# Mutating a helical minibinder against an AbiEii/AbiGii family toxin

The target is a nucleotidyl transferase of the AbiEii/AbiGii toxin family from Chloroflexota, and the sequence used here may cover just one domain of it.

Target sequence: MRPATAFLQIALRRAARGTGSSAVFLDRRTAMIPTPDLGAILGATPWVLIGGLALRAYVPERMTLDIDIMIHADDEAPARAAFAAAGYTITGPLTIGGFTAHPDDGGAPIDVLISSAPWLSAAFVQPTPDPSGLPAMPRPYLLLLKLQAGRTQDLADVQRLLRGTSDGARAAMRAIVTQYAADLVEDYDALVTLADLEFGTASERNEAS

Starting binder, 66 residues: SINERIDMYTITIIILWKAYKATRKALNAGTSDDPELARALMAFYQEEMEFFKEELAEANKERRAQ

The predicted pose of the binder on its target:
Amino acid sequence: MRPATAFLQIALRRAARGTGSSAVFLDRRTAMIPTPDLGAILGATPWVLIGGLALRAYVPERMTLDIDIMIHADDEAPARAAFAAAGYTITGPLTIGGFTAHPDDGGAPIDVLISSAPWLSAAFVQPTPDPSGLPAMPRPYLLLLKLQAGRTQDLADVQRLLRGTSDGARAAMRAIVTQYAADLVEDYDALVTLADLEFGTASERNEAS
Amino acid sequence: SINERIDMYTITIIILWKAYKATRKALNAGTSDDPELARALMAFYQEEMEFFKEELAEANKERRAQ
């Protein structure tokens, strides 16, 4: 390994330290972490899991102790009231919009993000159930949110979301990225290439079977 | 572990890609303080990305063999 490459690897490993533990260990811990009955708190308000916890619907998740959900922007005020009525302390606003709900029992805080995106209603109609049955953001829109966030770990998560997807599904996701975040299509294409290097192309996987 | 190595190579390639794009953007916009250095850095990032892509491909072969 060249010296400059070794230094870069050390710096990059430190940048990735926010993940903490191995994916296998975190998967067990996340599966064991009690999640409050968000459906009971929110009632008829539509919501989906996002962020690192939503990745459980598609791939082994990286470490997260955070619970992140998304709701329509118009539902923010009633959602704040619903969490407060359930005994949560509300803080915020979040820089990206929304609030944090803190349980009174020392449990994990819940970040409630808001969006007015035109595609969000479709996500509420057909969420992807996670291993615990919770509604997760559909893969194309979870990918879009992570591309838009653009941190190194978010882009690594996009690469993992592409694992096992067909060429047709990738074309459909590319169309969504083109429609809602055209300036990120280059990043999407680069991450597809990277996913193929790690997981093999759909053609290579089909030929191997 | 092989999975930790693969994760490290993936993260490394992504950081190099982001650095490459940032350097290219400054060069294309004419805002680079030292355009000759910027071109050298872009070449370095590309060479490093190719190196880590080869390492990733080799690590993936090793993982598949397990």
């Amino acid at each position: 390994m060249r010296p400059a490459t070794a230094f870069l690897q050390i710096a990059l490993r430190r940048a990735a330290r926010g993940t903490g533990s191995s994916a296998v260990f975190l998967d067990r811990r996340t599966a064991m972490i009690p999640t409050p009955d968000l459906g009971a708190i929110l009632g008829a308000t539509p919501w989906v899991l996002i962020g690192g916890l939503a990745l459980r619907a598609y791939v082994p998740e990286r470490m997260t102790l955070d619970i992140d959900i998304m709701i329509h922007a118009d539902d923010e005020a009633p959602a704040r009231a619903a969490f407060a009525a359930a005994g949560y302390t509300i803080t915020g606003p979040l820089t990206i919009g929304g609030f944090t709900a803190h349980p009174d029992d020392g449990g994990a805080p819940i970040d409630v993000l808001i969006s007015s995106a035109p595609w969000l209603s479709a996500a509420f109609v057909q969420p992807t159930p996670d291993p615990s049955g919770l509604p997760a953001m559909p893969r194309p829109y979870l990918l879009l949110l992570k591309l838009q966030a653009g941190r190194t770990q978010d882009l690594a998560d996009v690469q993992r979301l592409l694992r096992g997807t067909s060429d047709g599904a990738r074309a459909a996701m590319r169309a969504i990225v083109t429609q809602y975040a055209a300036d990120l299509v280059e990043d999407y294409d680069a991450l597809v290439t990277l996913a193929d290097l790690e997981f093999g192309t759909a053609s290579e996987r089909n030929e191997a079977s | 572990s092989i999975n930790e190595r693969i994760d490290m190579y993936t993260i490394t390639i992504i950081i190099l890609w982001k650095a490459y794009k940032a350097t290219r953007k400054a060069l294309n916009a004419g805002t680079s303080d030292d355009p000759e250095l910027a071109r050298a850095l872009m070449a370095f990032y590309q060479e490093e990305m190719e190196f880590f892509k080869e390492e990733l491909a080799e690590a993936n072969k090793e993982r598949r063999a397990q």

The site is mostly helical and draws on three parts of the target: the N-terminal stretch from R2 to L12, the region from G150 to R160, and the stretch from E186 to G200. It mixes exposed leucines (L8, L12, L155, L191, L194, L197) with acidic residues (E186, D187, E198). The binder lays two helices across this surface.

All structures and outcomes below are computed, so a verdict on binding describes a predicted interface that nobody has checked at the bench. Each mutant is made from the best design so far and compared with it.

## F52Y

This mutation is predicted to be strongly deleterious. Binder F52, on helix 2, rests against target T5 and Q9. Tyrosine adds only a hydroxyl, yet the mutant has no reliable placement on the target. The hydroxyl may lack room or a hydrogen-bond partner, though the contacts do not settle the cause. F52 stays.

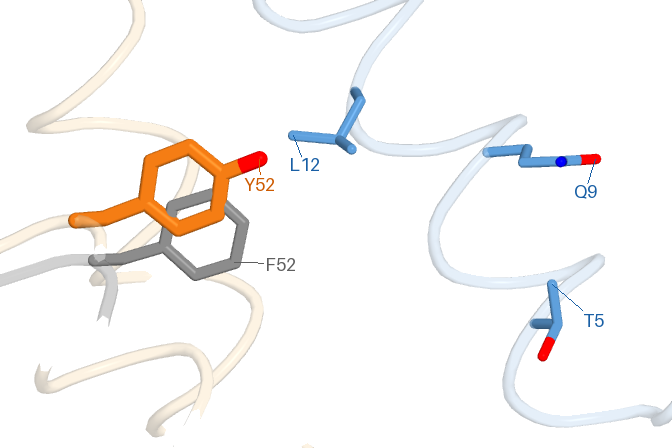
F52Y beside target T5, Q9 and L12, with the old side chain gray, the new one orange and target residues blue. Only one of the repeated predictions is pictured each time, with dashes for its possible hydrogen bonds; a bond that most other predictions lack is treated as absent in the text.

## D7Y

The predicted effect of D7Y is severely deleterious. On binder helix 1, D7 forms a salt bridge with target R160 while sitting near the like charge of target E198. Tyrosine removes that repulsion but also gives up the salt bridge, and the binding mode becomes uncertain. The lost charge pair, the added bulk or both could be responsible.

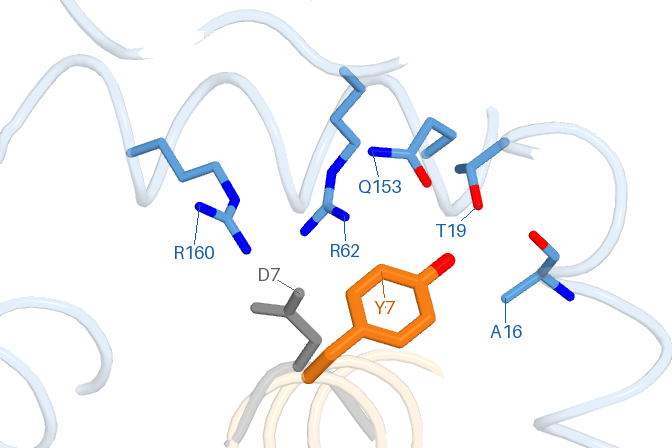
D7Y laid onto the earlier design's pose, near target R62, Q153 and R160.

## L56K + R63K

Together, these helix 2 mutations are predicted to be strongly deleterious. Both original residues meet target E198, L56 by packing and R63 through a salt bridge. Two lysines might seem to suit a glutamate, but no dependable complex emerges. Lysine is a poor substitute for leucine's branched hydrophobic surface, and it hydrogen-bonds differently from arginine. Either change could account for the result.

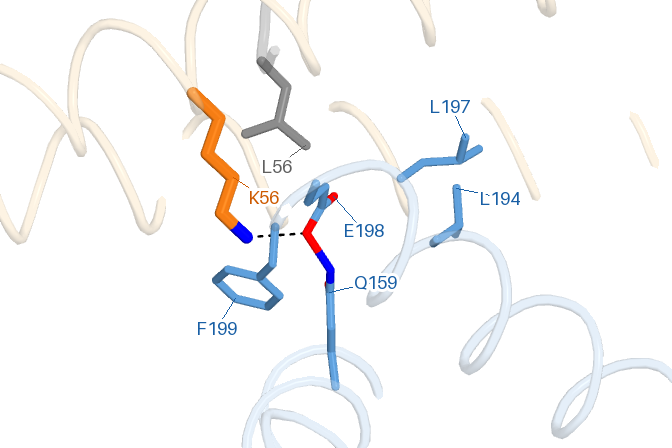
L56K with target L194, L197 and E198.

## I14V + R64M

This pair is also predicted to be highly deleterious. Binder I14, on helix 1, fills a largely hydrophobic patch formed by target T152, L155, A156, L191 and L194. Binder R64, at the end of helix 2, only grazes target F199 and G200. The mutant cannot be placed with confidence. Valine is one carbon smaller and may underfill the patch, but its effect cannot be separated from the loss of the arginine.

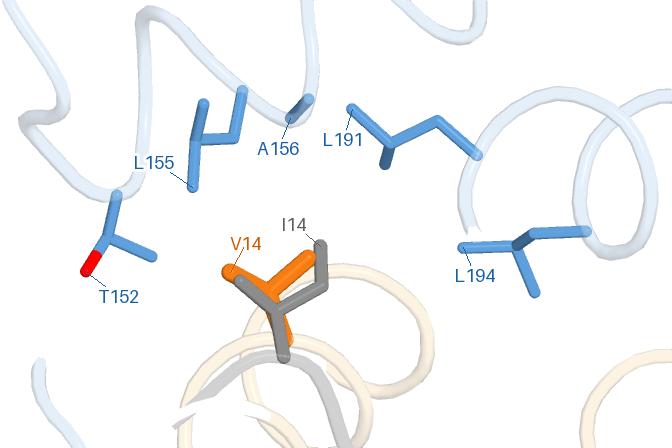
I14V among target T152, L155, A156, L191 and L194.

## I14P

Proline at binder position 14 is predicted to be strongly deleterious, leaving no trustworthy pose. It removes much of the side chain that reaches target L155, L191 and L194. It also lacks the backbone NH needed for helical hydrogen bonding, so it probably distorts helix 1 in the middle of the interface.

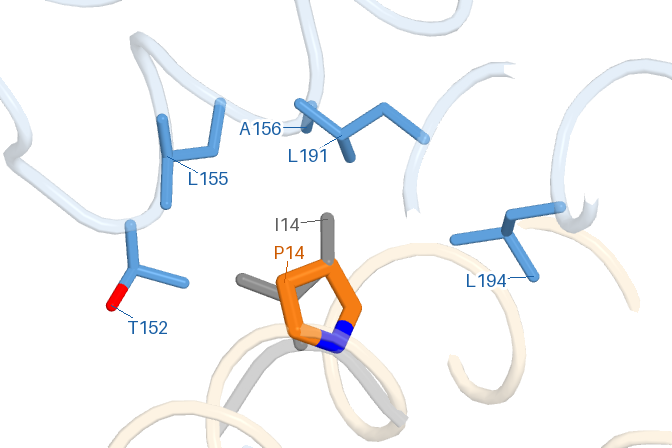
I14P laid onto the earlier design's pose, facing target L155, L191 and L194.

## K21H

The prediction for K21H is sharply deleterious. Binder K21, on helix 1, lies against target D187 and forms a salt bridge with it. Histidine is shorter and mostly uncharged at neutral pH, so it likely cannot maintain that pairing. The mutant's own contacts are too uncertain to read.

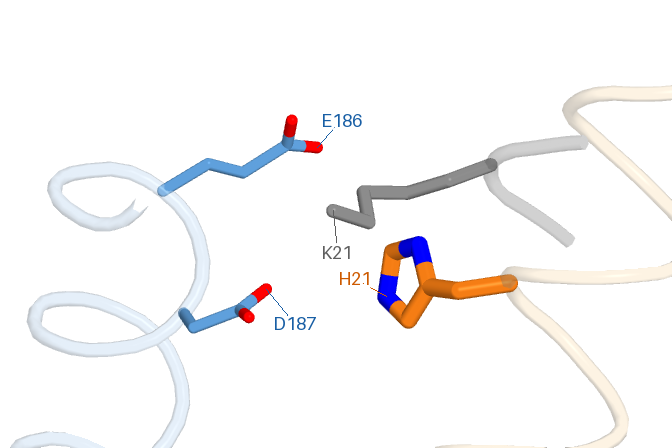
K21H next to target E186 and D187.

## D7L

Leucine at binder position 7 is predicted to be strongly deleterious, with no well-defined complex. Like tyrosine, it cannot form aspartate's salt bridge to target R160. Two quite different uncharged side chains faring so poorly suggests that the negative charge matters here, even with target E198 nearby.

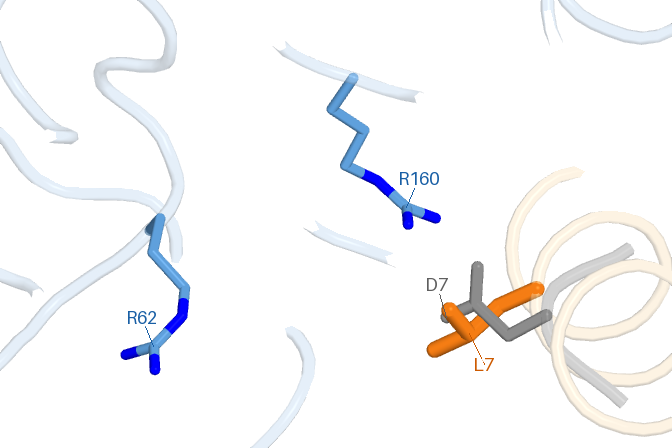
D7L near target R62 and R160.

## W17F

This aromatic swap has a large deleterious effect in the prediction. Binder W17, on helix 1, covers target E186 and A190 and donates a hydrogen bond to target D187. Phenylalanine has a smaller ring and no side-chain donor, which may explain why the mutant finds no convincing position on the target.

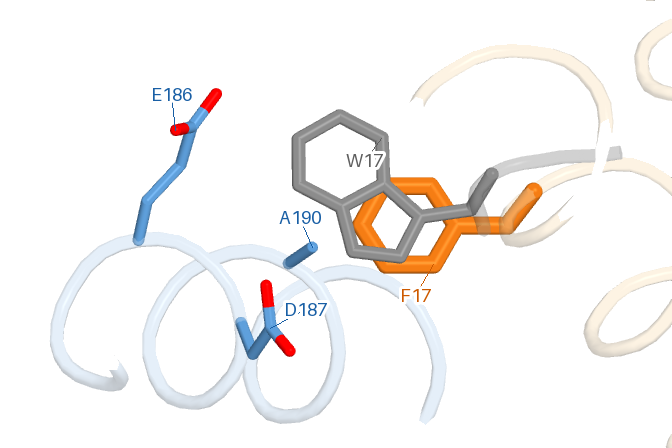
W17F against target E186, D187 and A190.

## I15V + K18E

These helix 1 mutations are predicted to be severely deleterious. Binder I15 touches target L12, while binder K18 hydrogen-bonds to target T152 and the G150 backbone and runs along L155. The mutant gives no reliable pose. Glutamate cannot donate to a backbone carbonyl and would bring negative charge toward target D187, so K18E is a plausible cause, but the smaller valine may contribute too.

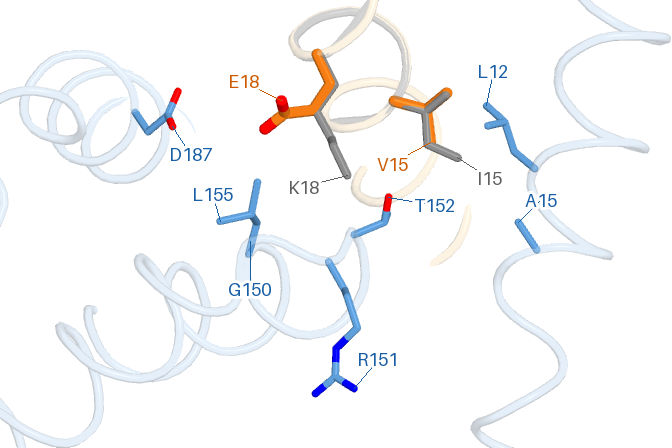
I15V + K18E laid onto the earlier design's pose, with target L12, G150, T152, L155 and D187.

## I11H

I11H is predicted to be strongly deleterious. Binder I11, on helix 1, sits against target T152, and with histidine there the binding mode is unresolved. A flat, polar ring may fit poorly in a space that accommodates an aliphatic side chain, although that contact alone hardly explains so large a drop.

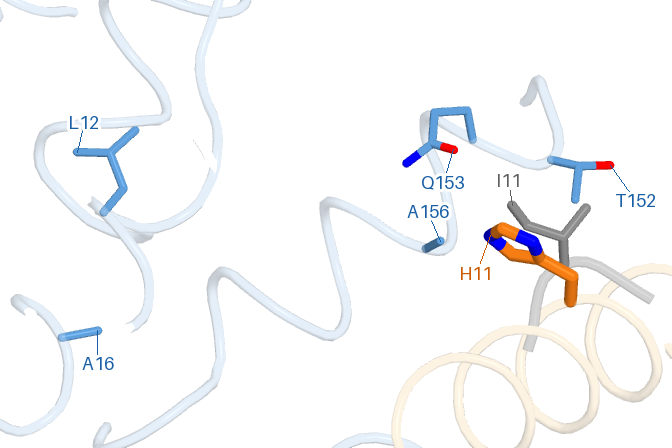
I11H near target L12, T152, Q153 and A156.

## I14N + E48K

The computed outcome is again highly deleterious, and no credible complex forms. Asparagine puts a polar amide where binder I14 meets the target's leucine-rich patch. On helix 2, binder E48 forms a salt bridge with target R2 and a hydrogen bond with T5, so lysine would set a positive charge against an arginine. Both changes look costly, and neither is tested alone.

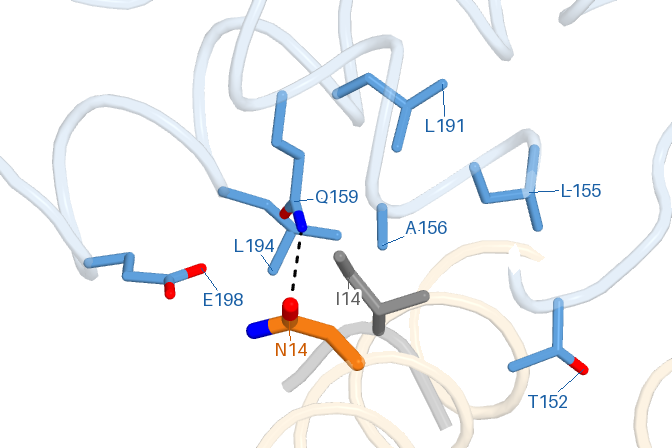
I14N surrounded by target T152, L155, A156, L191 and L194.

## K21R

K21R is predicted to be strongly deleterious even though it preserves the charge. Arginine could in principle replace lysine's salt bridge to target D187, yet the mutant cannot be reliably positioned. The contacts offer no clear reason. Taken with K21H, the result suggests that lysine's slim shape matters and that positive charge alone is insufficient. The starting sequence is still the best design so far.

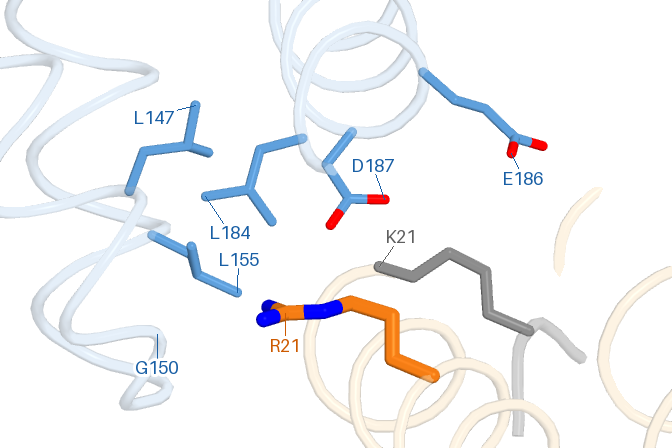
K21R with target L155, E186 and D187.

## D7E + I11L

This pair is predicted to be beneficial. Binder E7 keeps the salt bridge to target R160 and no longer sits close to target E198, perhaps because the extra methylene lets the carboxylate shift. Binder L11 only brushes target T152, Q153 and A156, where isoleucine packed against T152.

Elsewhere, binder T10 gains a hydrogen bond to target E198, while binder N60 loses its contacts with that residue and R63 loses its salt bridge. Relief of charge repulsion is a reasonable explanation for the net gain, but the two mutations are not separated. Both are carried forward.

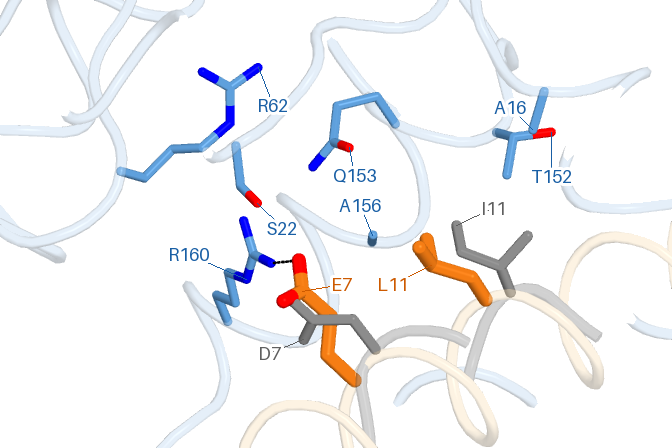
D7E + I11L with target T152, Q153, A156 and R160.

## T10V

On that background, T10V is predicted to be strongly beneficial. Binder T10, on helix 1, packs against target L194 and hydrogen-bonds to E198. Valine replaces the hydroxyl with a methyl and makes only light contact with target Q159, L194 and E198.

The binder shifts on the target. Its N60 now lies against target E198 and hydrogen-bonds to the backbone of L197 and E198, while its L56 loses packing with E198. Valine's own contacts do not explain the size of the gain. A nonpolar group beside target L194 may let the whole binder sit better. V10 joins the best design so far.

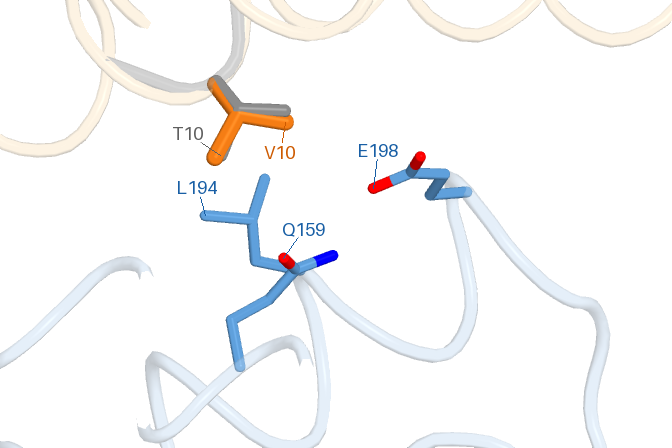
T10V with the old binder laid onto the new pose, near target Q159, L194 and E198.

## N60G

The prediction for N60G is beneficial. On binder helix 2, glycine gives up asparagine's hydrogen bonds to the backbone of target L197 and E198 and scarcely reaches either residue. The pose shifts again, bringing binder V10 against target Q159 and binder L56 and R63 against target E198. Removing the side chain may let its neighbors settle closer, outweighing the lost bonds and glycine's usual cost in a helix. G60 is kept.

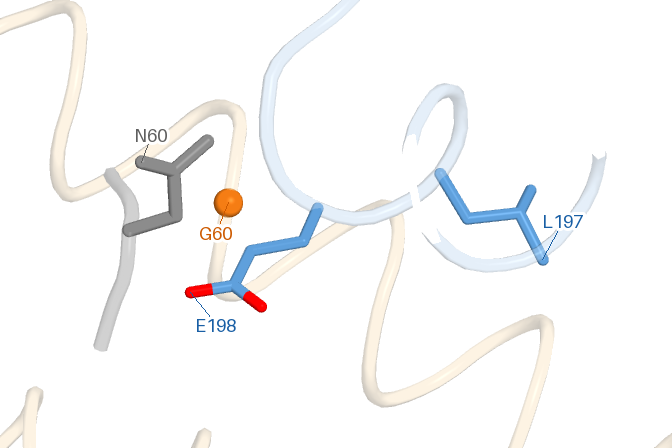
N60G opposite target L197 and E198.

## The final design and what this target wants

The best design overall carries D7E + T10V + I11L + N60G. Its predicted interface is confident and far better than that of the start.

Final sequence: SINERIEMYVLTIIILWKAYKATRKALNAGTSDDPELARALMAFYQEEMEFFKEELAEAGKERRAQ

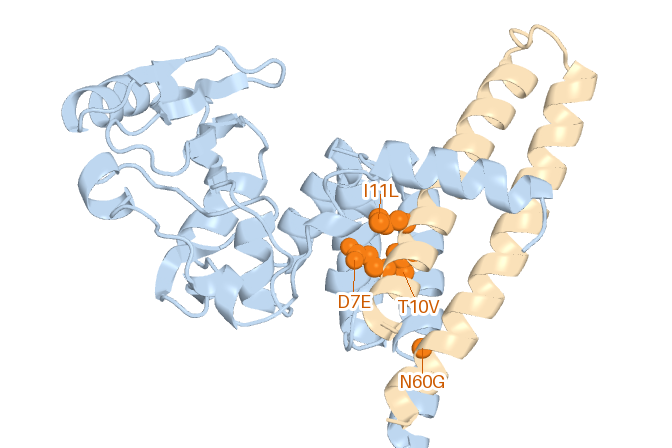
The whole final complex, with the target pale blue, the binder pale orange and side chains that differ from the start as orange spheres.

The predictions favor a hydrophobic center on binder helix 1, with I14 in the patch around target L155, L191 and L194, and I13, I15 and L16 against target L194, L12 and L8, respectively. Beside it they favor specific polar partners: binder W17 and K21 for target D187, R24 for target E186, and K18 for the target G150 backbone. Binder position 7 does best with an acid, although its salt bridge to target R160 is not among the final contacts. Positions 10 and 11 suit aliphatic residues.

Binder helix 2 holds the target's N-terminus, with F44 on A4 and with E48 and F51 at R2. Farther along, binder K53, L56, R63 and R64 engage the target stretch from L194 to F199, and glycine is favored over asparagine at binder position 60.

The predictions argue against uncharged replacements at binder position 7, histidine at 11, proline at 14, and even the conservative-looking W17F, K21R and F52Y. Smaller or polar residues at 14, charge reversals at 18 and 48, and lysines at 56 and 63 also look risky, though they appear only in double mutants. Hydrogen bonds around target E198 appear more expendable, since giving them up at binder positions 10 and 60 accompanies a better predicted fit.